# A minibinder for the transglycosylase RlpA

The target was RlpA from Hyphomicrobiales, an endolytic transglycosylase that cleaves the peptidoglycan of the bacterial cell wall.

Target sequence: MIRSTLGALAVLAWLAAAAQIARAETCRASFYGPESGHQTANGERFRPMGLSAAHRTLPFGTRLRVSANGRSVILRINDRGPFVRGRCIDLSLGAARALGIAGVAIVRLDHLH

Starting binder, 80 residues: LNVGPRTIRRIIRLMMKTWGKPDIEDGLKEMAGAEITLVAVLPAEDPDDVNLKIKFEDPSDFYMTRYHDVPREEFLEALQ

Predicted structure:
């Protein structure tokens, strides 16, 4: 009886932590390069080999640590989109290359202070 | 694709309805006066959507190209 109660509580705590991490910090990403134009939505020149990203709602200037494939980069939100269902961030080509991303990939996002 | 300016305005309203007005407006502010062209209608992952390839261009040779999923039936209504 006591073992069953402790096991259920440990499993629930683990599931809650895992669900919160997955919900709060994972994101389907793609990337874009110079073919998308010369300017990002915040009005600055797009630097495709820089470290920047598009997000639908994060304020321009938000800094994120983006992680995938055992690598991470720090980048800045300077653009809007993606406006494609099921995707939540589009990386500059430079950021994608630094993370070893060649297509659509799951990334972890951490807000920086 | 060659659609008239009335149809383009309907498409833009649909994009703003689908994704939220502030998100679209932030991107458009930097292109005041740009000509907006529907370049292509592409398949979306969701079969109830279509994916629109939109180009923003002005006479100074500046452009941007963006892709938007919108509901298929509402897009077809905007073409009428």
């Amino acid at each position: 009886m006591i073992r069953s109660t402790l096991g259920a509580l440990a499993v629930l705590a683990w599931l809650a932590a895992a669900a919160q991490i997955a919900r709060a910090e994972t994101c389907r990403a793609s990337f874009y390069g110079p073919e998308s134009g010369h300017q990002t939505a915040n009005g600055e020149r797009f630097r495709p080999m820089g470290l920047s990203a598009a997000h639908r709602t994060l304020p321009f200037g938000t800094r994120l640590r983006v992680s995938a494939n055992g690598r991470s980069v720090i980048l800045r939100i300077n653009d809007r989109g993606p406006f494609v269902r099921g995707r939540c961030i589009d990386l500059s080509l430079g950021a994608a290359r630094a993370l070893g991303i060649a297509g659509v990939a799951i990334v972890r996002l951490d807000h920086l202070h | 694709l060659n659609v008239g300016p009335r149809t383009i305005r309907r498409i833009i309203r649909l994009m703003m309805k689908t994704w939220g007005k502030p998100d679209i407006e932030d991107g458009l502010k930097e292109m005041a006066g740009a000509e907006i062209t529907l370049v292509a209608v592409l398949p979306a992952e969701d079969p109830d959507d279509v994916n629109l390839k939109i180009k923003f261009e002005d006479p100074s040779d500046f452009y941007m190209t963006r892709y938007h999923d919108v509901p298929r039936e509402e897009f077809l209504e905007a073409l009428q």

The site consisted mostly of loops. One stretch of the target, from Ser36 to Gly43, offered backbone groups and the polar side chains of His38 and Gln39. Another, from Asp79 to Arg87, displayed hydrophobic Phe83 and Val84 among arginines. The binder's third strand hydrogen-bonded to both stretches, while its first two helices supplied side chains around target Phe83.

All structures and changes in binding described here were computed, not measured. Each step mutated the incumbent, the best binder up to that point, and was judged against it.

## Step 1: Tyrosine in place of Trp19

The Tyr19 substitution was predicted to reduce affinity for the target. Trp19, in the binder's first helix, had rested against target Arg56, Phe83, Val84 and Arg85. The variant could not be placed reliably, but a single ring plausibly covered less of this surface than the broad indole. Trp19 was retained.

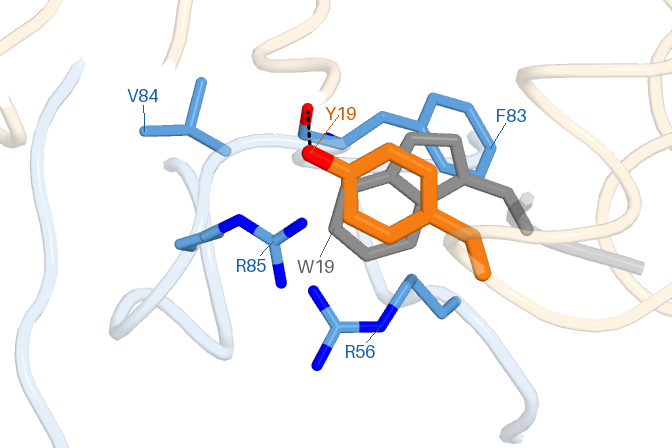
Tyrosine in place of Trp19, with the old side chain gray, the new one orange, and target Arg56, Phe83, Val84 and Arg85 blue. These views use one predicted model apiece and draw its polar contacts as dashes; the discussion ignores those that don't recur across predictions.

## Step 2: Glutamine in place of Tyr63

The Gln63 variant was modelled as roughly on par with the incumbent. On the third strand, tyrosine had lain against target Gly37 and His38. Glutamine kept the His38 contact and formed a hydrogen bond from its backbone to target Gln39, suggesting that the ring was dispensable. The incumbent stood.

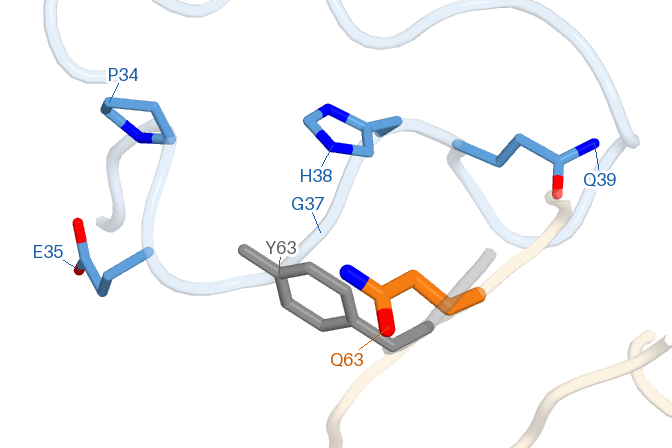
Glutamine in place of Tyr63, near target Gly37, His38 and Gln39.

## Step 3: Serine in place of Asp49, asparagine in place of Asp69

Introducing Ser49 and Asn69 into the binder greatly lowered its predicted affinity. Asp49, on the second strand, had formed a salt bridge with target Arg85. Asp69, on the third, had touched target Val84 and hydrogen-bonded to the backbone of Phe83 and Arg85. Removing two negative charges beside an arginine-rich loop may have been costly, although no dependable complex emerged to show how. Both mutations were dropped.

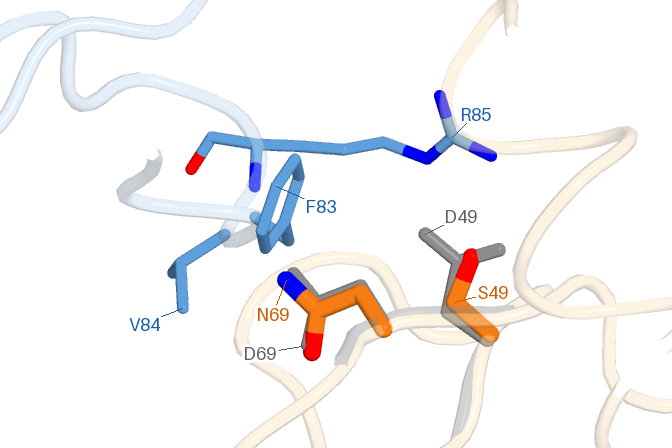
Serine in place of Asp49 and asparagine in place of Asp69, overlaid on the earlier pose beside target Phe83, Val84 and Arg85.

## Step 4: Proline in place of Asp23, phenylalanine in place of His68

Together, Pro23 and Phe68 amounted to a large upgrade in predicted binding. Asp23, in the second helix, had only grazed the target, whereas proline settled against target Phe83. Phe68 met the same ring from the third strand, as histidine had, and binder Asp26 gained packing against target Arg80. A less polar enclosure for Phe83 was a reasonable explanation, though the credit could not be divided. This variant became the incumbent.

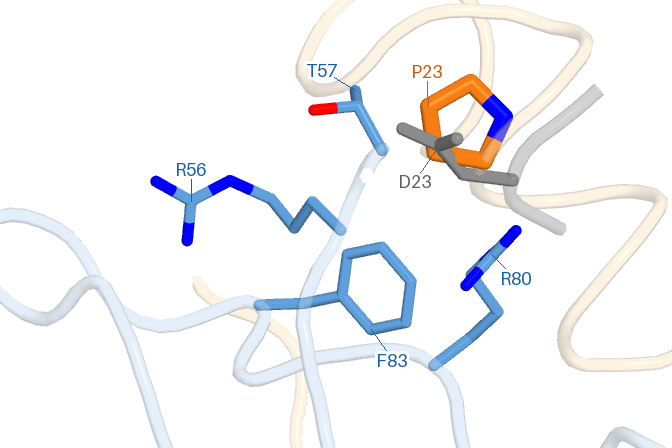
Proline in place of Asp23, with target Arg56, Thr57, Arg80 and Phe83.

## Step 5: Aspartate in place of Glu45, asparagine in place of Phe68

For the modelled complex, Asp45 with Asn68 was a strongly affinity-reducing change. Glu45 had reached from a binder loop to form a salt bridge with target Arg28, and Phe68 had contacted target Phe83. The new arrangement was uncertain. The shorter acid might have fallen short of its partner, and a small amide probably suited Phe83 poorly. Neither was kept.

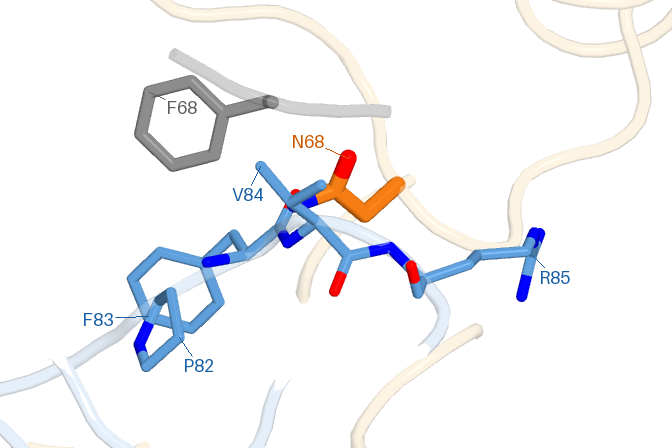
Asparagine in place of Phe68, overlaid on the earlier pose beside target Pro82 through Arg85.

## Step 6: Leucine in place of Asp26, tyrosine in place of Phe62

With Leu26 and Tyr62 in place, predicted binding was weaker than for the incumbent. Leucine, in the second helix, still touched target Arg80 but could not reproduce aspartate's salt bridge. Tyrosine preserved the third strand's contact with target His38, while binder Arg66 lost a hydrogen bond to the backbone of target Gln39. Either polar loss could have contributed, and the pair was set aside.

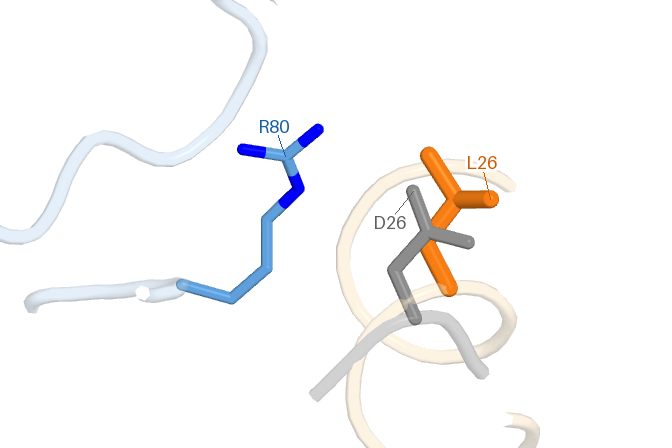
Leucine in place of Asp26, beside target Arg80.

## Step 7: Lysine in place of Asp26, histidine in place of Phe68

The Lys26 and His68 substitutions sharply reduced computed affinity. Lysine gave up the salt bridge with target Arg80, which paired with binder Glu25 instead. Histidine still met target Phe83, but binder Ile24 no longer did, and contacts with target Gly43 and Gln39 also lapsed. The replacement ion pair apparently could not compensate, and the incumbent remained.

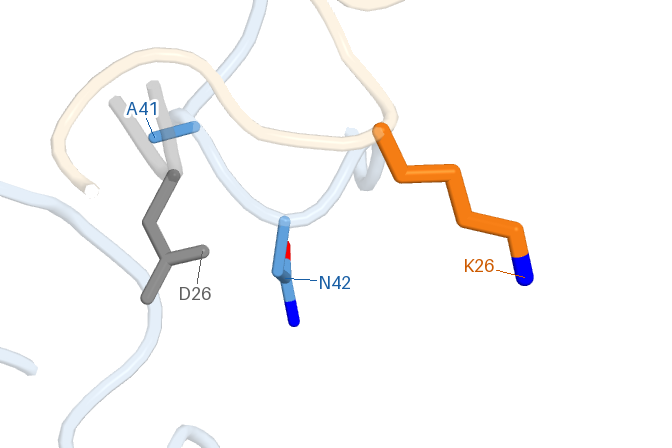
Lysine in place of Asp26 near target Ala41 and Asn42, with the old binder overlaid on the new pose.

## Step 8: Proline in place of Ile24, arginine in place of Asp69

The variant carrying Pro24 and Arg69 was expected to bind far more loosely than the incumbent. Both original residues had engaged target Phe83, and no trustworthy geometry was obtained for their replacements. A second consecutive proline could have distorted the helix, while arginine brought positive charge toward an already basic loop. Both were discarded.

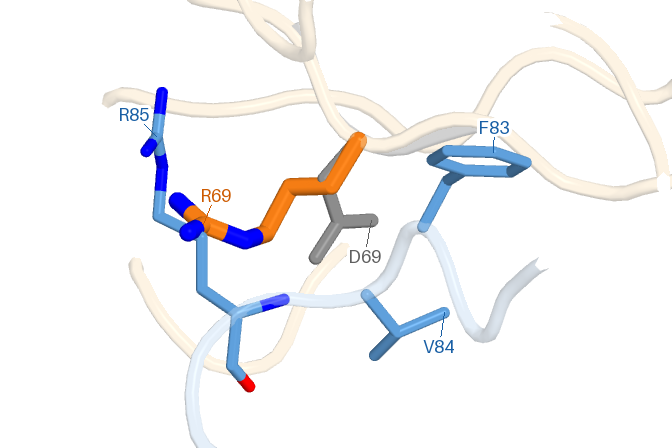
Arginine in place of Asp69, overlaid on the earlier pose beside target Phe83, Val84 and Arg85.

## Step 9: Tryptophan in place of Ile24, leucine in place of Asp69

Introducing Trp24 and Leu69 lowered predicted affinity severely. Tryptophan still contacted target Phe83. Leucine preserved the main-chain hydrogen bond to that residue and the packing on target Val84, but lost aspartate's bond to the backbone of target Arg85. Contacts with target Arg28, Gly43 and Arg80 were also lost, although binder Pro23 now reached Arg80. The missing hydrogen bond or a shift around the bulkier indole might have been responsible. The incumbent was unchanged.

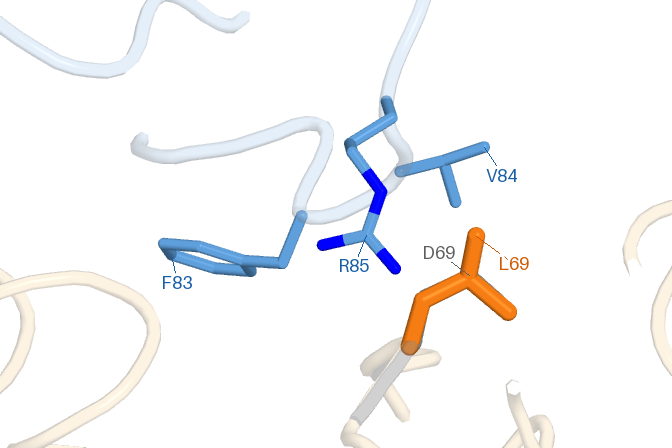
Leucine in place of Asp69, with target Phe83, Val84 and Arg85.

## Step 10: Isoleucine in place of Phe62

Ile62 could be regarded as a neutral mutation for predicted binding. Phenylalanine had leaned on target His38, and isoleucine leaned on neighbouring Gln39 instead. The exchange appeared even, so the incumbent kept Phe62.

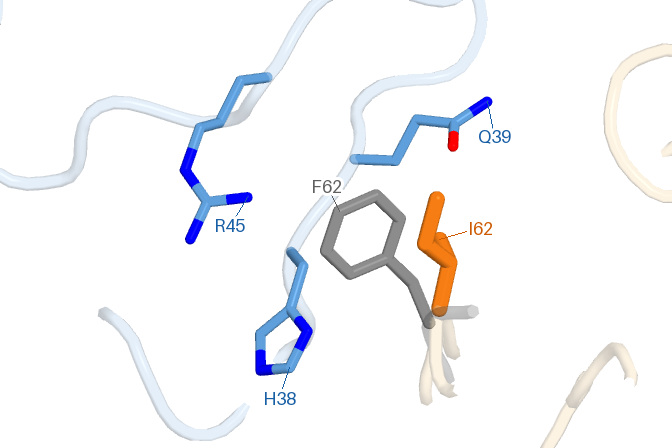
Isoleucine in place of Phe62, with target His38, Gln39 and Arg45.

## Step 11: Leucine in place of Glu30

In the computed complex, Leu30 was an affinity-neutral change. Packing at this second-helix position moved from target Gly43 to Ala41 and Asn42. Glutamate had formed no salt bridge with the target, which may explain why its charge was expendable. Leucine was not adopted.

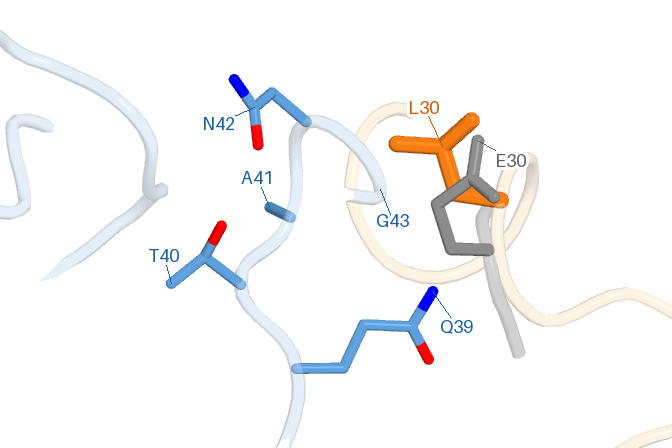
Leucine in place of Glu30, beside target Gln39 through Gly43.

## Step 12: Aspartate in place of Glu30, methionine in place of Phe68

With Asp30 and Met68 present, binding was modelled as weaker than for the incumbent. The shorter acid lost target Gly43 and found no stable partner, and binder Arg66 lost its bond to target Gln39. Methionine still touched target Phe83, though a flexible chain may have matched it less well than a ring. Neither mutation went forward.

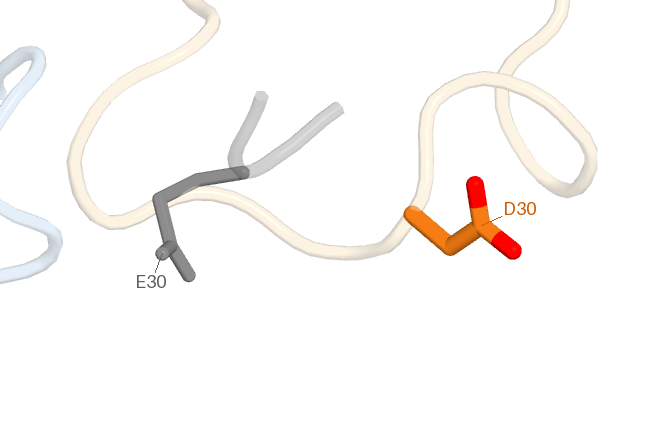
Aspartate in place of Glu30, with the old binder overlaid on the new pose and no target residue near enough to draw.

## Step 13: Arginine in place of Trp19

The Arg19 substitution was predicted to reduce affinity greatly. No reliable binding mode was found, so the cause could only be inferred: arginine removed the indole from target Phe83 and Val84 and put a positive charge near target Arg56 and Arg85. Tryptophan stayed.

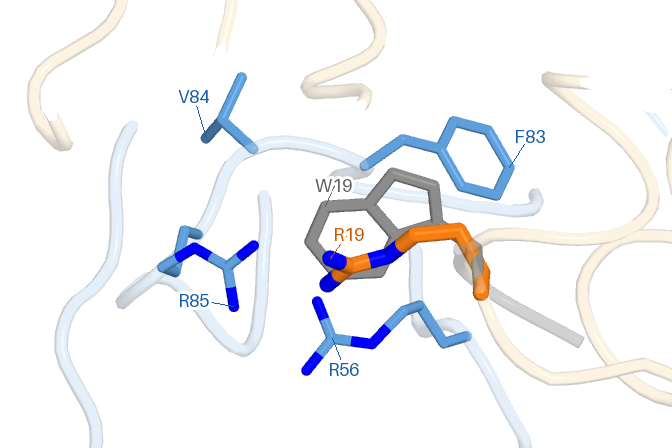
Arginine in place of Trp19, with target Arg56, Phe83, Val84 and Arg85.

## Step 14: Tyrosine in place of Trp19, aspartate in place of Pro23

The variant with Tyr19 and Asp23 was computed to be a far looser binder than the incumbent. Tyrosine touched target Phe83 and hydrogen-bonded to its backbone, but lacked tryptophan's contacts with target Arg56, Val84 and Arg85. Aspartate merely brushed the ring that proline had covered. The combined loss of packing seemingly outweighed the new bond, and the pair was rejected.

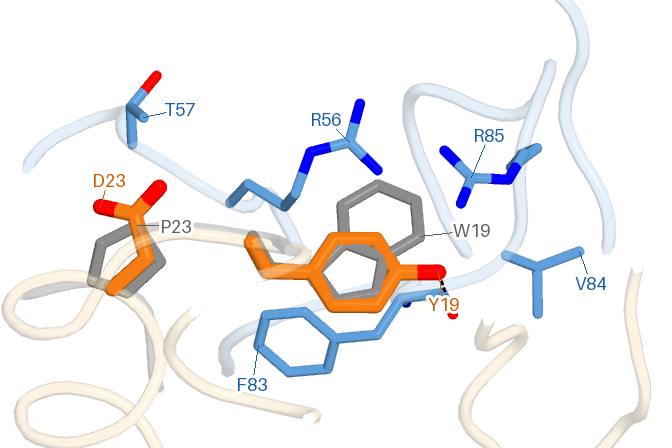
Tyrosine in place of Trp19 and aspartate in place of Pro23, with target Arg56, Thr57 and Phe83 through Arg85.

## Step 15: Serine in place of Phe62, lysine in place of Met64

Introducing Ser62 and Lys64 into the third strand lowered expected affinity steeply. Phe62 had rested on target His38, while Met64 had only skimmed target Ser36, Gly37 and Gln39. The variant's placement was unresolved. Loss of nonpolar bulk along the strand was one possible cause, and an awkwardly placed charge another. The incumbent held.

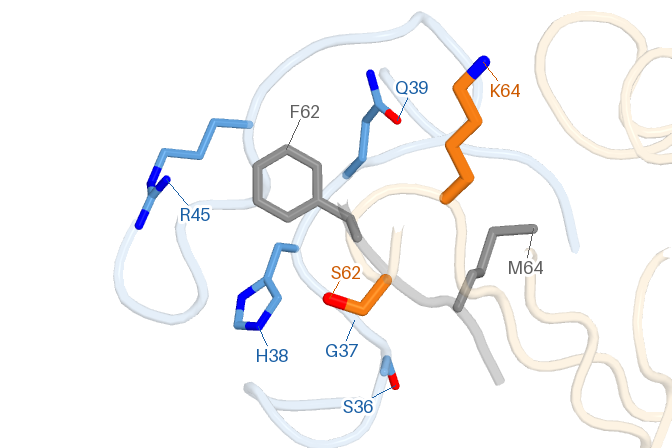
Serine in place of Phe62 and lysine in place of Met64, near target Ser36 through Gln39.

## Step 16: Phenylalanine in place of Trp19, arginine in place of Asn51

Phe19 with Arg51 represented a downgrade in predicted binding. Of tryptophan's partners, phenylalanine retained only target Phe83. Arg51, on the second strand, packed against target Val84, which asparagine had scarcely reached, but lay near the like charge of target Arg87. Reduced coverage and repulsion were both plausible costs, and neither mutation was retained.

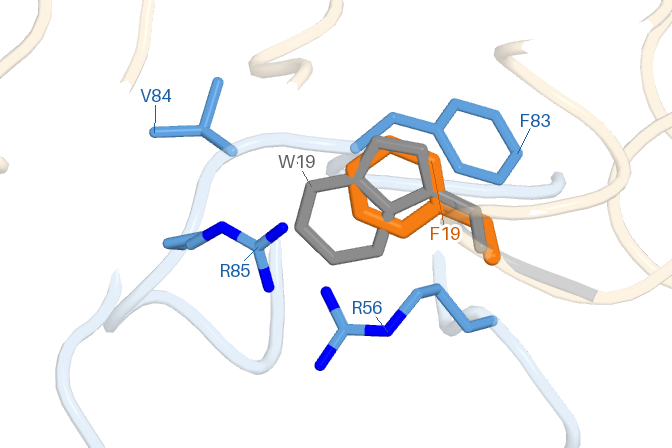
Phenylalanine in place of Trp19, with target Arg56, Phe83, Val84 and Arg85.

## Step 17: Lysine in place of Asp58

For the modelled complex, Lys58 was an affinity-enhancing change. Aspartate at this second-strand position had made no lasting contact, and lysine only just reached target Gln39. Its longer side chain could donate a hydrogen bond to that amide, but so faint a contact did not clearly explain the gain. The variant became the incumbent.

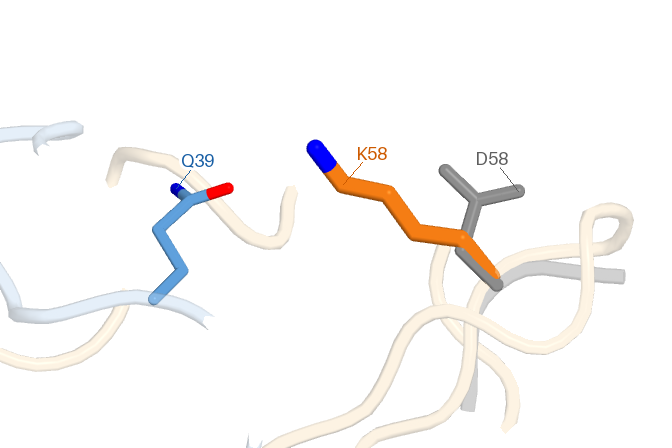
Lysine in place of Asp58, near target Gln39.

## Step 18: Alanine in place of Glu30, isoleucine in place of Phe62

With Ala30 and Ile62 in place, predicted binding was stronger than for the incumbent. Alanine exchanged contact with target Gly43 for Ala41, and its backbone hydrogen-bonded to target Gln39. Ile62 kept target His38 but relinquished Gln39, which binder Met31 now touched. Binder Pro23 and Asp26 gained packing on target Arg80 and Phe60, respectively.

The small alanine may have let the helix sit closer. Ile62 alone had been neutral in an earlier background, but Ala30 was never tried alone, so cooperation remained possible. Both were carried forward.

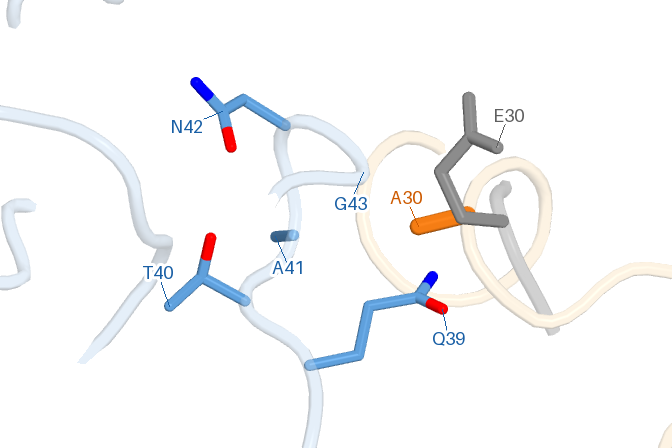
Alanine in place of Glu30, beside target Gln39 through Gly43.

## Step 19: Tryptophan in place of Asp49

The Trp49 substitution was neutral with respect to predicted affinity. Tryptophan maintained packing on target Arg85 without aspartate's salt bridge. Binder Asp46 took over that ion pair and binder Asp69 gained contact with the same arginine, which probably offset the loss. Asp49 was kept.

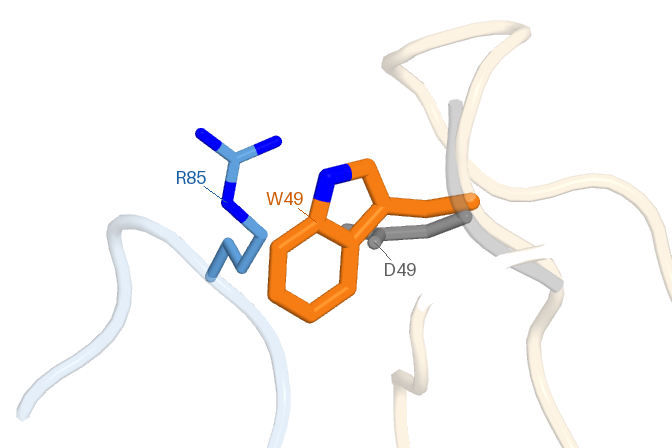
Tryptophan in place of Asp49, beside target Arg85.

## The resulting design

The best design was the incumbent from step 18, carrying Pro23, Ala30, Lys58, Ile62 and Phe68. It was predicted to bind far better than the starting binder. Its interface was modelled with confidence and included a hydrogen bond from binder Lys58 to target Gln39.

Final binder: LNVGPRTIRRIIRLMMKTWGKPPIEDGLKAMAGAEITLVAVLPAEDPDDVNLKIKFEKPSDIYMTRYFDVPREEFLEALQ

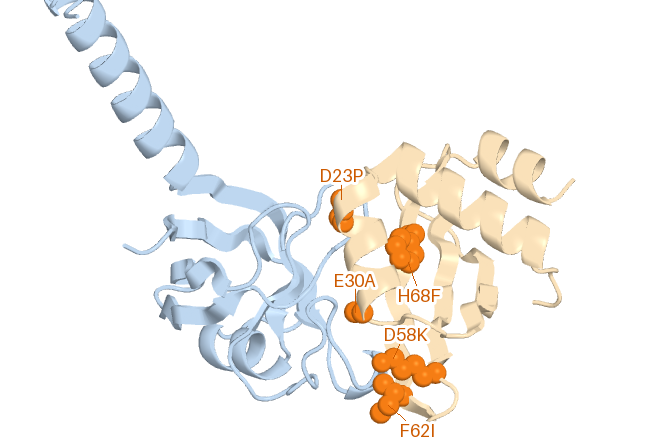
The final complex, with the target pale blue, the binder pale orange and side chains that differ from the start as orange spheres.

## What the target asked of a binder

The predictions favored a nonpolar enclosure for target Phe83, built from binder Trp19, Pro23, Ile24 and Phe68. The evidence was clearest for tryptophan, whose broad ring also reached target Arg56, Val84 and Arg85. The other three positions were changed only in pairs of mutations.

Around this core, the favored binders matched target arginines with acids: Asp26 with Arg80, Glu45 with Arg28 and Arg87, and Asp49 or a nearby substitute with Arg85. Their third strand supplied hydrogen bonds to the target backbone, notably through Thr65, Arg66 and Asp69, and Arg66 also paired with target Asp79. Near target His38 and Gln39, the preferred binder combination was a small Ala30, a long, basic Lys58 and a hydrophobic residue at position 62.

The predictions argued against smaller rings or arginine at binder position 19. With the caution due to paired mutations, they also argued against polar residues at positions 23 and 68, loss of the carboxylates at 26 and 69, and new positive charges facing the target's arginine-rich loop.